The target was a DUF4440 domain-containing protein from Pseudomonas.

Target sequence: MSMQMKARIRELEARLHQREVQLDESILRALLAEGFVEFGASGQVWTKTDVITGLQNEAFVARTIHDFELRELAADIVLATYRCGSSSADGVVSFSLRSSIWRKHLDDWQMVFHQGTKIPSLL

Starting nanobody binder, numbered sequentially: QVQLQESGGGLVQPGGSLRLSCAASGSAVYIYSMGWYRQVPGKERELVATILASGSTRFADSARGRFTISRGNAKNTVYLQMNNLKPEDTAVYYCWSLYNRQEGPNTWGQGTQVTVSS

All structures were generated by modelling, and the effects on binding were predicted from them rather than measured.

## Variant 1: Tyr32→Trp

Binder Tyr32, in CDR1, lay against target Trp46, Gly54 and Glu58 and hydrogen-bonded to the Asp50 backbone. The Tyr32→Trp variant showed better predicted binding and became the parent sequence. Tryptophan traded the hydrogen bond for packing against Asp50, and its larger ring probably covered this patch more fully.

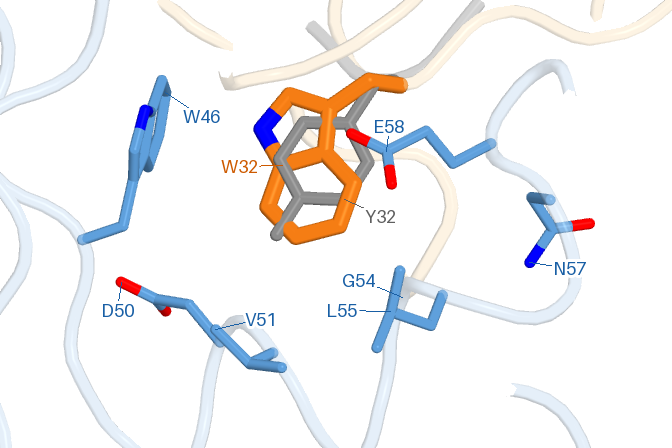
Tyr32→Trp near target Trp46, Asp50, Gly54 and Glu58, with the old side chain gray, the new one orange and target residues blue. Here and below, any dashes link polar atoms that lie close in one sampled model; the text counts only contacts that most of the models share.

## Variant 2: Tyr99→Pro/Arg101→Gly

In CDR3, Tyr99 made a backbone hydrogen bond with target Ala59, while Arg101 formed salt bridges with target Glu38 and Glu58 and packed against Trp46 and Val51. With Tyr99→Pro/Arg101→Gly, predicted binding went down. The binder shifted, proline made no lasting contact and glycine only grazed Glu58. Losing arginine's charge and reach was a likely contributor.

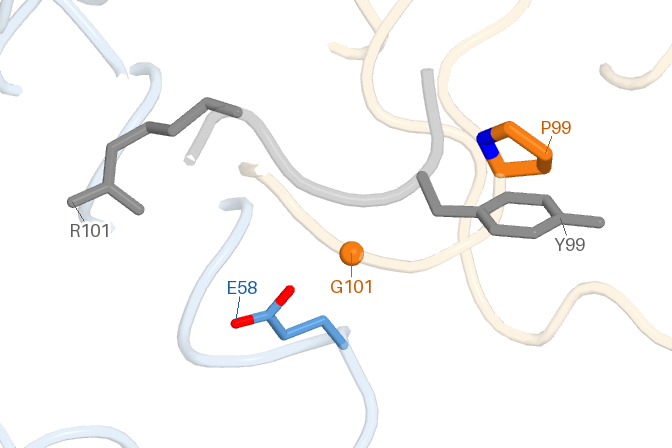
Tyr99→Pro/Arg101→Gly near target Glu58, with the old binder superimposed on the new pose.

## Variant 3: Arg58→Ala/Tyr99→Phe/Asn100→Ile

CDR2 Arg58 formed a salt bridge with target Asp50, Tyr99 contacted target Ala59, and Asn100 hydrogen-bonded to Ala59 and Arg63. The binder carrying Arg58→Ala/Tyr99→Phe/Asn100→Ile was predicted to bind far more weakly than the parent sequence. It moved, and all three positions largely disengaged, suggesting that nonpolar side chains could not stand in for the polar links.

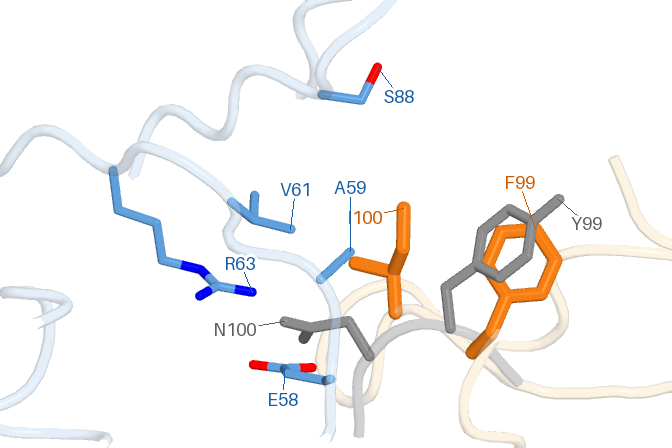
Tyr99→Phe and Asn100→Ile near target Ala59, Val61, Arg63 and Ser88.

## Variant 4: Arg58→Tyr/Asn100→Gln/Gly104→Ala

Arg58 and Asn100 again started with links to target Asp50, Ala59 and Arg63, while CDR3 Gly104 brushed target Ala41 and Ser42. Introducing Arg58→Tyr/Asn100→Gln/Gly104→Ala was predicted to weaken binding. In the altered pose, the new residues made only glancing contacts. The lost salt bridge and hydrogen bonds probably mattered.

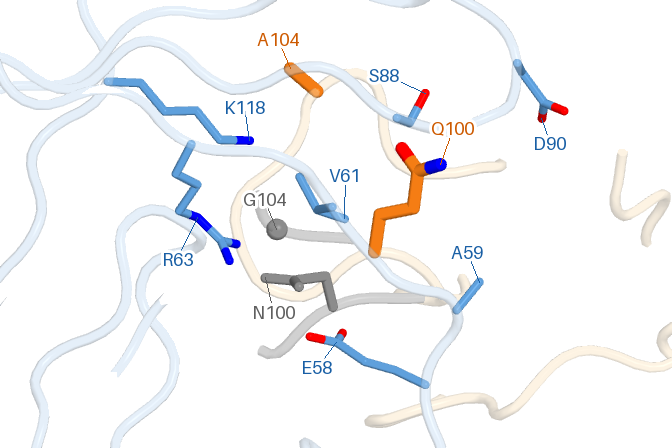
Asn100→Gln and Gly104→Ala near target Ala59, Arg63, Ser88 and Lys118.

## Variant 5: Ser56→Thr/Asn106→Glu

Neither Ser56 in CDR2 nor Asn106 in CDR3 had a persistent target contact. The Ser56→Thr/Asn106→Glu variant showed improved predicted binding and became the parent sequence. Thr56 lightly touched target Asp50 and Thr53, and Glu106 lay against Ser42 and hydrogen-bonded to Gln44. Binder Tyr99 also gained a hydrogen bond to target Asp90. Recruiting unused positions may have helped, although neither replacement was tested alone.

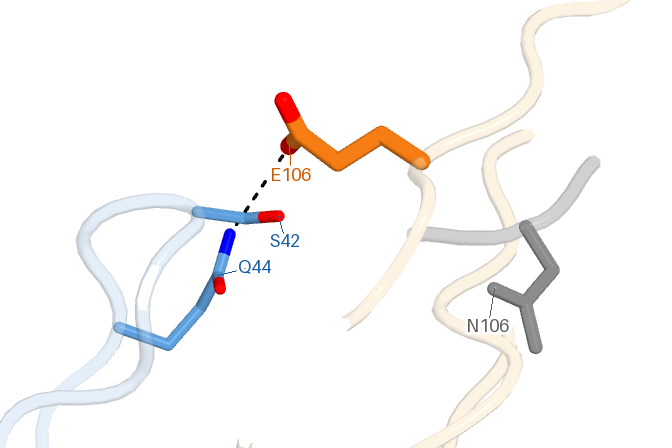
Asn106→Glu near target Ser42 and Gln44.

## Variant 6: Ser33→Ala/Asn100→Ser/Gln102→Asp

CDR1 Ser33 grazed target Trp46, Asn100 hydrogen-bonded to target Glu58 and Arg63, and CDR3 Gln102 to Glu38, Arg63 and Arg98. The Ser33→Ala/Asn100→Ser/Gln102→Asp variant had poorer predicted binding. The binder shifted, and Asp102 formed salt bridges with both target arginines but sat near the like-charged Glu38. Ala33 remained peripheral, while Ser100 lost asparagine's hydrogen bonds, a plausible cost.

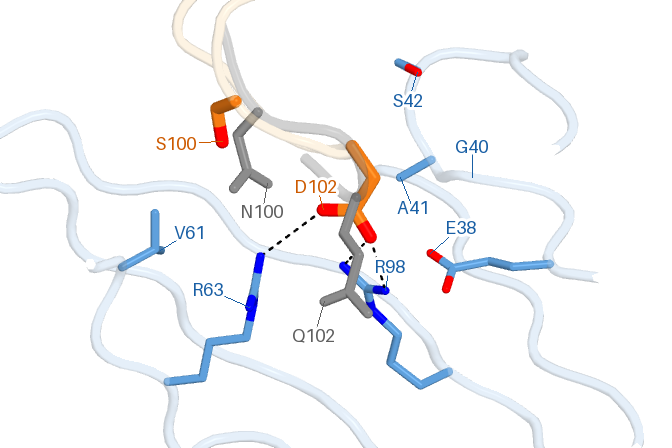
Asn100→Ser and Gln102→Asp near target Glu38, Arg63 and Arg98.

## Variant 7: Gly26→Leu/Ala53→Gly/Glu103→Pro

CDR1 Gly26 skimmed target Asp90, CDR2 Ala53 rested on target Asn57, and CDR3 Glu103 formed salt bridges with target Arg63 and Arg98. With Gly26→Leu/Ala53→Gly/Glu103→Pro, predicted binding fell sharply. The pose changed, leaving Leu26 and Gly53 without stable contacts and Pro103 against target Ser42. Removing an acid from this basic patch probably contributed.

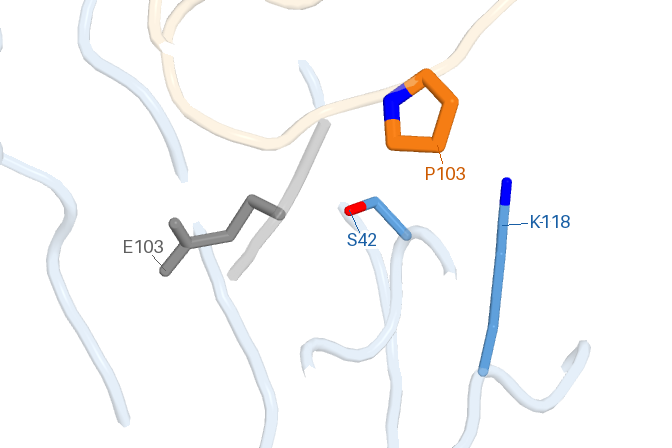
Glu103→Pro near target Ser42 and Lys118, with the old binder superimposed on the new pose.

## Variant 8: Tyr99→His

Tyr99 now packed against target Ser88 and Asp90 and hydrogen-bonded to the latter. The binder carrying Tyr99→His underperformed the parent sequence in predicted binding. Histidine only brushed target Glu58, and was perhaps too short to maintain tyrosine's contacts.

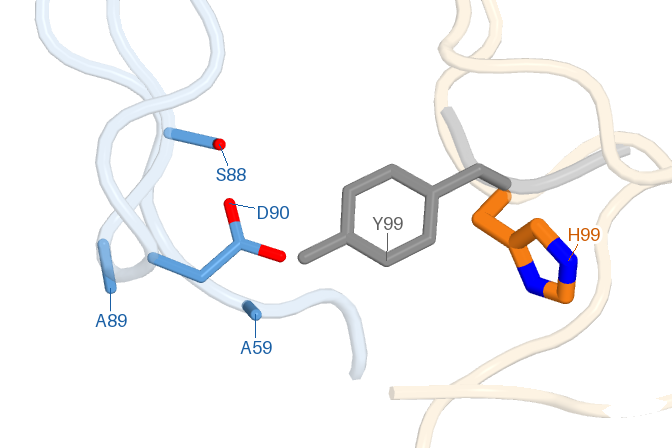
Tyr99→His near target Ala59, Ser88 and Asp90.

## Variant 9: Val29→Pro/Tyr30→Phe

In CDR1, Val29 rested on target Ala59, and Tyr30 lightly touched Asn57 and Ala59. Introducing Val29→Pro/Tyr30→Phe was predicted to weaken binding greatly. Phe30 packed against target Gly54, Asn57 and Glu58, but Pro29 disengaged, and binder Arg58 and Tyr99 lost polar links. Proline may have constrained the loop unfavorably.

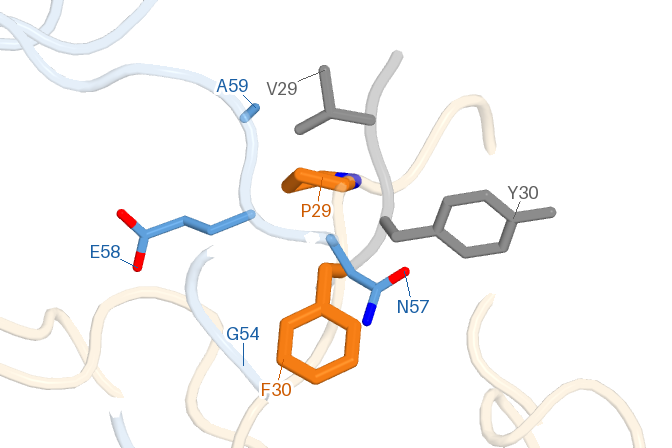
Val29→Pro/Tyr30→Phe near target Gly54, Asn57, Glu58 and Ala59.

## Variant 10: Ser33→Asn/Arg101→Asp

Ser33 lay at the edge of target Trp46, while Arg101 paired with target Glu38 and Glu58 and packed against Trp46, Val51 and Leu55. The Ser33→Asn/Arg101→Asp variant showed greatly reduced predicted binding. No reliable pose emerged, so contacts could not be assigned. Repulsion between aspartate and the two glutamates was one possible cause.

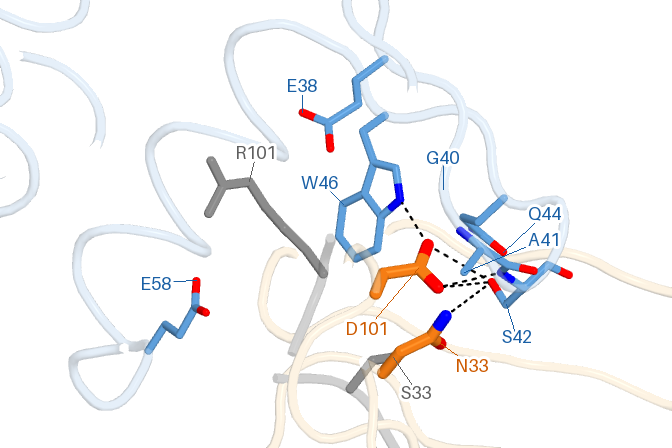
Ser33→Asn/Arg101→Asp with target Glu38, Trp46 and Glu58.

## Variant 11: Val29→Leu/Asn100→Lys

Val29 contacted target Ala59, and Asn100 hydrogen-bonded to target Glu58 and Arg63. The Val29→Leu/Asn100→Lys variant had poorer predicted binding. Leu29 only grazed Ala59, and Lys100 instead bonded to target Ser88 and Asp90. Its new salt bridge apparently did not offset the losses, which included that between binder Arg58 and target Asp50.

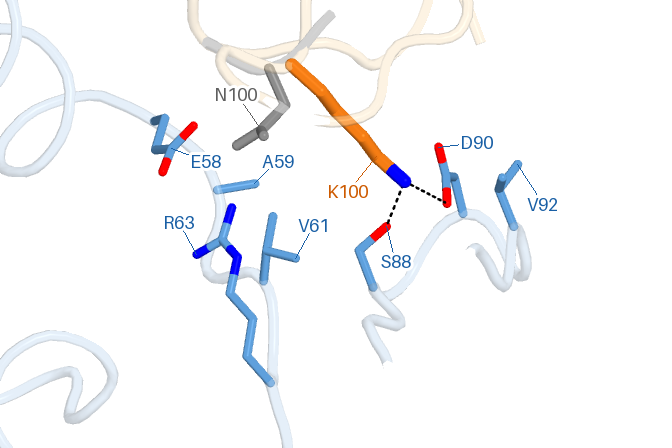
Asn100→Lys near target Glu58, Arg63, Ser88 and Asp90.

## Variant 12: Gly104→Pro

Gly104 made only slight contact with target Ser42. With Gly104→Pro, predicted binding dropped steeply. Proline packed against target Lys118, while contacts rearranged in CDR1 and CDR2. These changes did not readily explain so large a drop, but CDR3 may have needed glycine's backbone freedom.

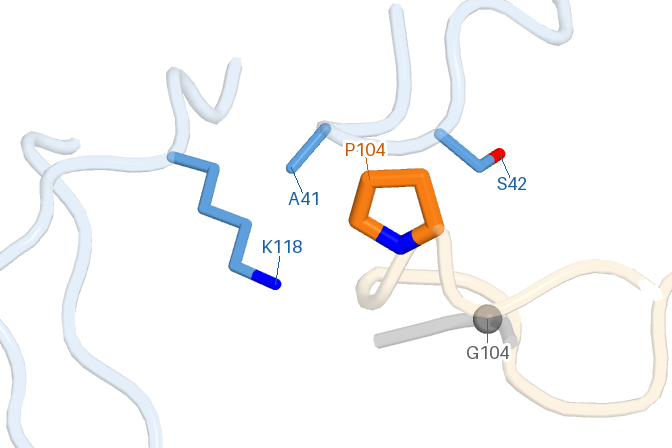
Gly104→Pro near target Ala41, Ser42 and Lys118, with the old binder superimposed on the new pose.

## Variant 13: Tyr30→Phe/Leu52→Thr/Gln102→Asp

Tyr30 skimmed target Asn57 and Ala59, CDR2 Leu52 packed against target Trp46 and Asp50, and Gln102 hydrogen-bonded to target Glu38, Arg63 and Arg98. The binder carrying Tyr30→Phe/Leu52→Thr/Gln102→Asp outperformed the parent sequence in predicted binding and replaced it.

Phe30 lay along target Thr53, Gly54, Asn57 and Glu58. Thr52 kept leucine's packing partners and added a hydrogen bond to Asp50, although binder Arg58 lost its salt bridge there. Asp102 paired with Arg63 and Arg98 despite nearby Glu38. Phe30 and Asp102 had each appeared in poorer variants, so their value may have depended on the accompanying replacements, and none could be credited individually.

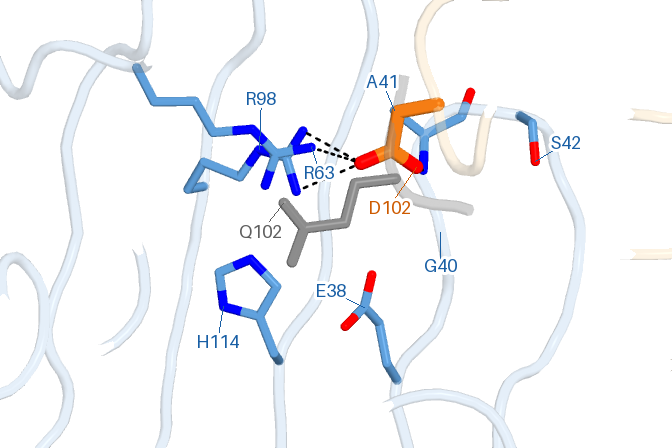
Gln102→Asp near target Glu38, Ala41, Arg63 and Arg98.

## Variant 14: Arg101→Glu

Arg101 now formed a salt bridge with target Glu38 and packed against Trp46, close to the like-charged Arg63. Introducing Arg101→Glu was predicted to weaken binding. Glutamate paired with Arg63 but lay near both Glu38 and Glu58, suggesting that these acids outweighed the arginine in setting the preferred charge.

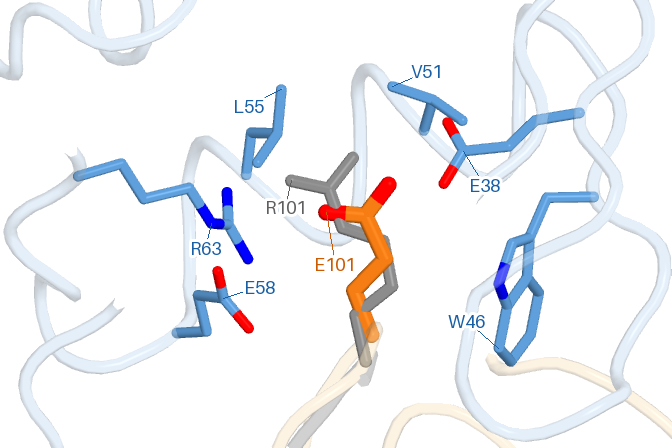
Arg101→Glu near target Glu38, Trp46, Glu58 and Arg63.

## Variant 15: Trp32→Tyr/Glu103→Asp

Trp32 contacted target Trp46, Val51, Gly54 and Glu58, while Glu103 rested on target Val61 and paired with Arg63. The Trp32→Tyr/Glu103→Asp variant showed much reduced predicted binding. Tyr32 no longer reached Val51, and Asp103 exchanged its contacts for a hydrogen bond to target Ser94. Both side chains were probably too small, consistent at position 32 with the first variant.

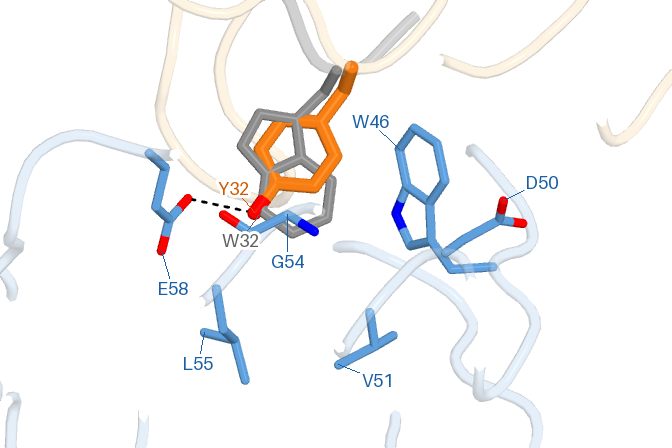
Trp32→Tyr near target Trp46, Val51, Gly54 and Glu58.

## Variant 16: Phe30→Tyr/Leu98→Trp/Arg101→Val

Phe30 lay along the target from Thr53 to Glu58, CDR3 Leu98 packed against target Trp46, and Arg101 paired with Glu38. The Phe30→Tyr/Leu98→Trp/Arg101→Val variant had poorer predicted binding. Tyr30 lost contact with Glu58, Trp98 added target Ser42 and Gln44, and Val101 packed against Leu55 and Glu58. The extra packing apparently did not compensate for losses that included the salt bridge.

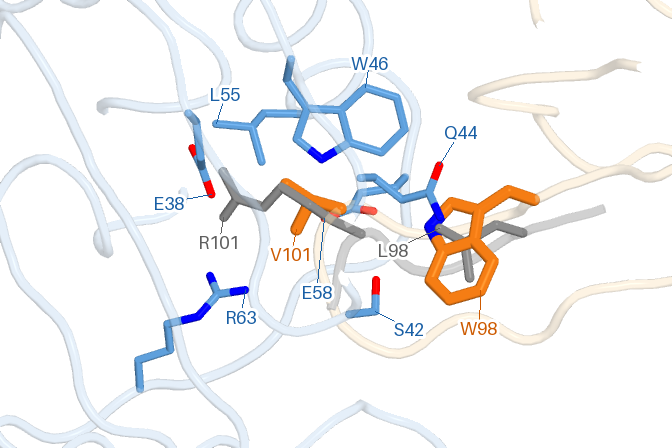
Leu98→Trp and Arg101→Val near target Glu38, Gln44, Trp46 and Leu55.

## Final design and target preferences

Variant 13 was the best overall, carrying Tyr30→Phe/Tyr32→Trp/Leu52→Thr/Ser56→Thr/Gln102→Asp/Asn106→Glu. Its interface was modelled with confidence, and its predicted binding was far better than that of the starting nanobody.

Final sequence: QVQLQESGGGLVQPGGSLRLSCAASGSAVFIWSMGWYRQVPGKERELVATITASGTTRFADSARGRFTISRGNAKNTVYLQMNNLKPEDTAVYYCWSLYNRDEGPETWGQGTQVTVSS

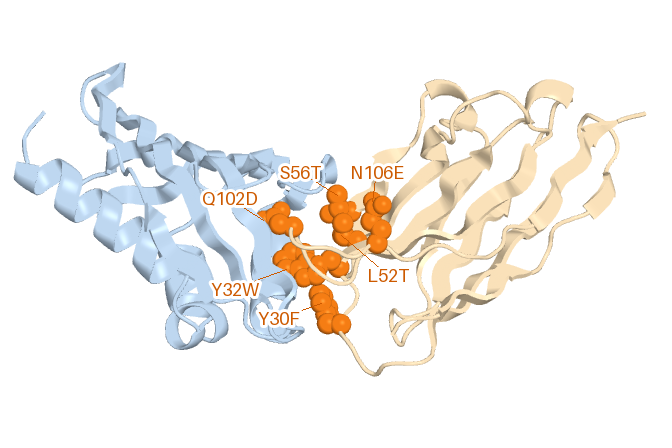
The final complex, with the target pale blue, the binder pale orange and side chains that differ from the start as orange spheres.

The predictions favored aromatic CDR1 side chains against the target surface from Trp46 to Glu58, with tryptophan at binder position 32 and, less certainly, phenylalanine at 30. Binder Trp96 and Leu98 added packing against target Gln44 and Trp46. In CDR2, small hydroxyl-bearing residues (Thr52, Ser54 and Thr56) hydrogen-bonded to target Asp50.

In CDR3, the predictions favored matched charges: Arg101 against target Glu38, Asp102 against Arg63 and Arg98, and the longer Glu103 against Arg63. They also supported retaining binder Tyr99, Asn100 and Gly104, although these lacked firm contacts in the final model. Changes to avoid were removing or reversing the charge at 101, shrinking 32 or 103, and placing proline at 29, 99, 103 or 104. Of these, only Trp versus Tyr at 32, Arg101→Glu and Gly104→Pro were tested alone.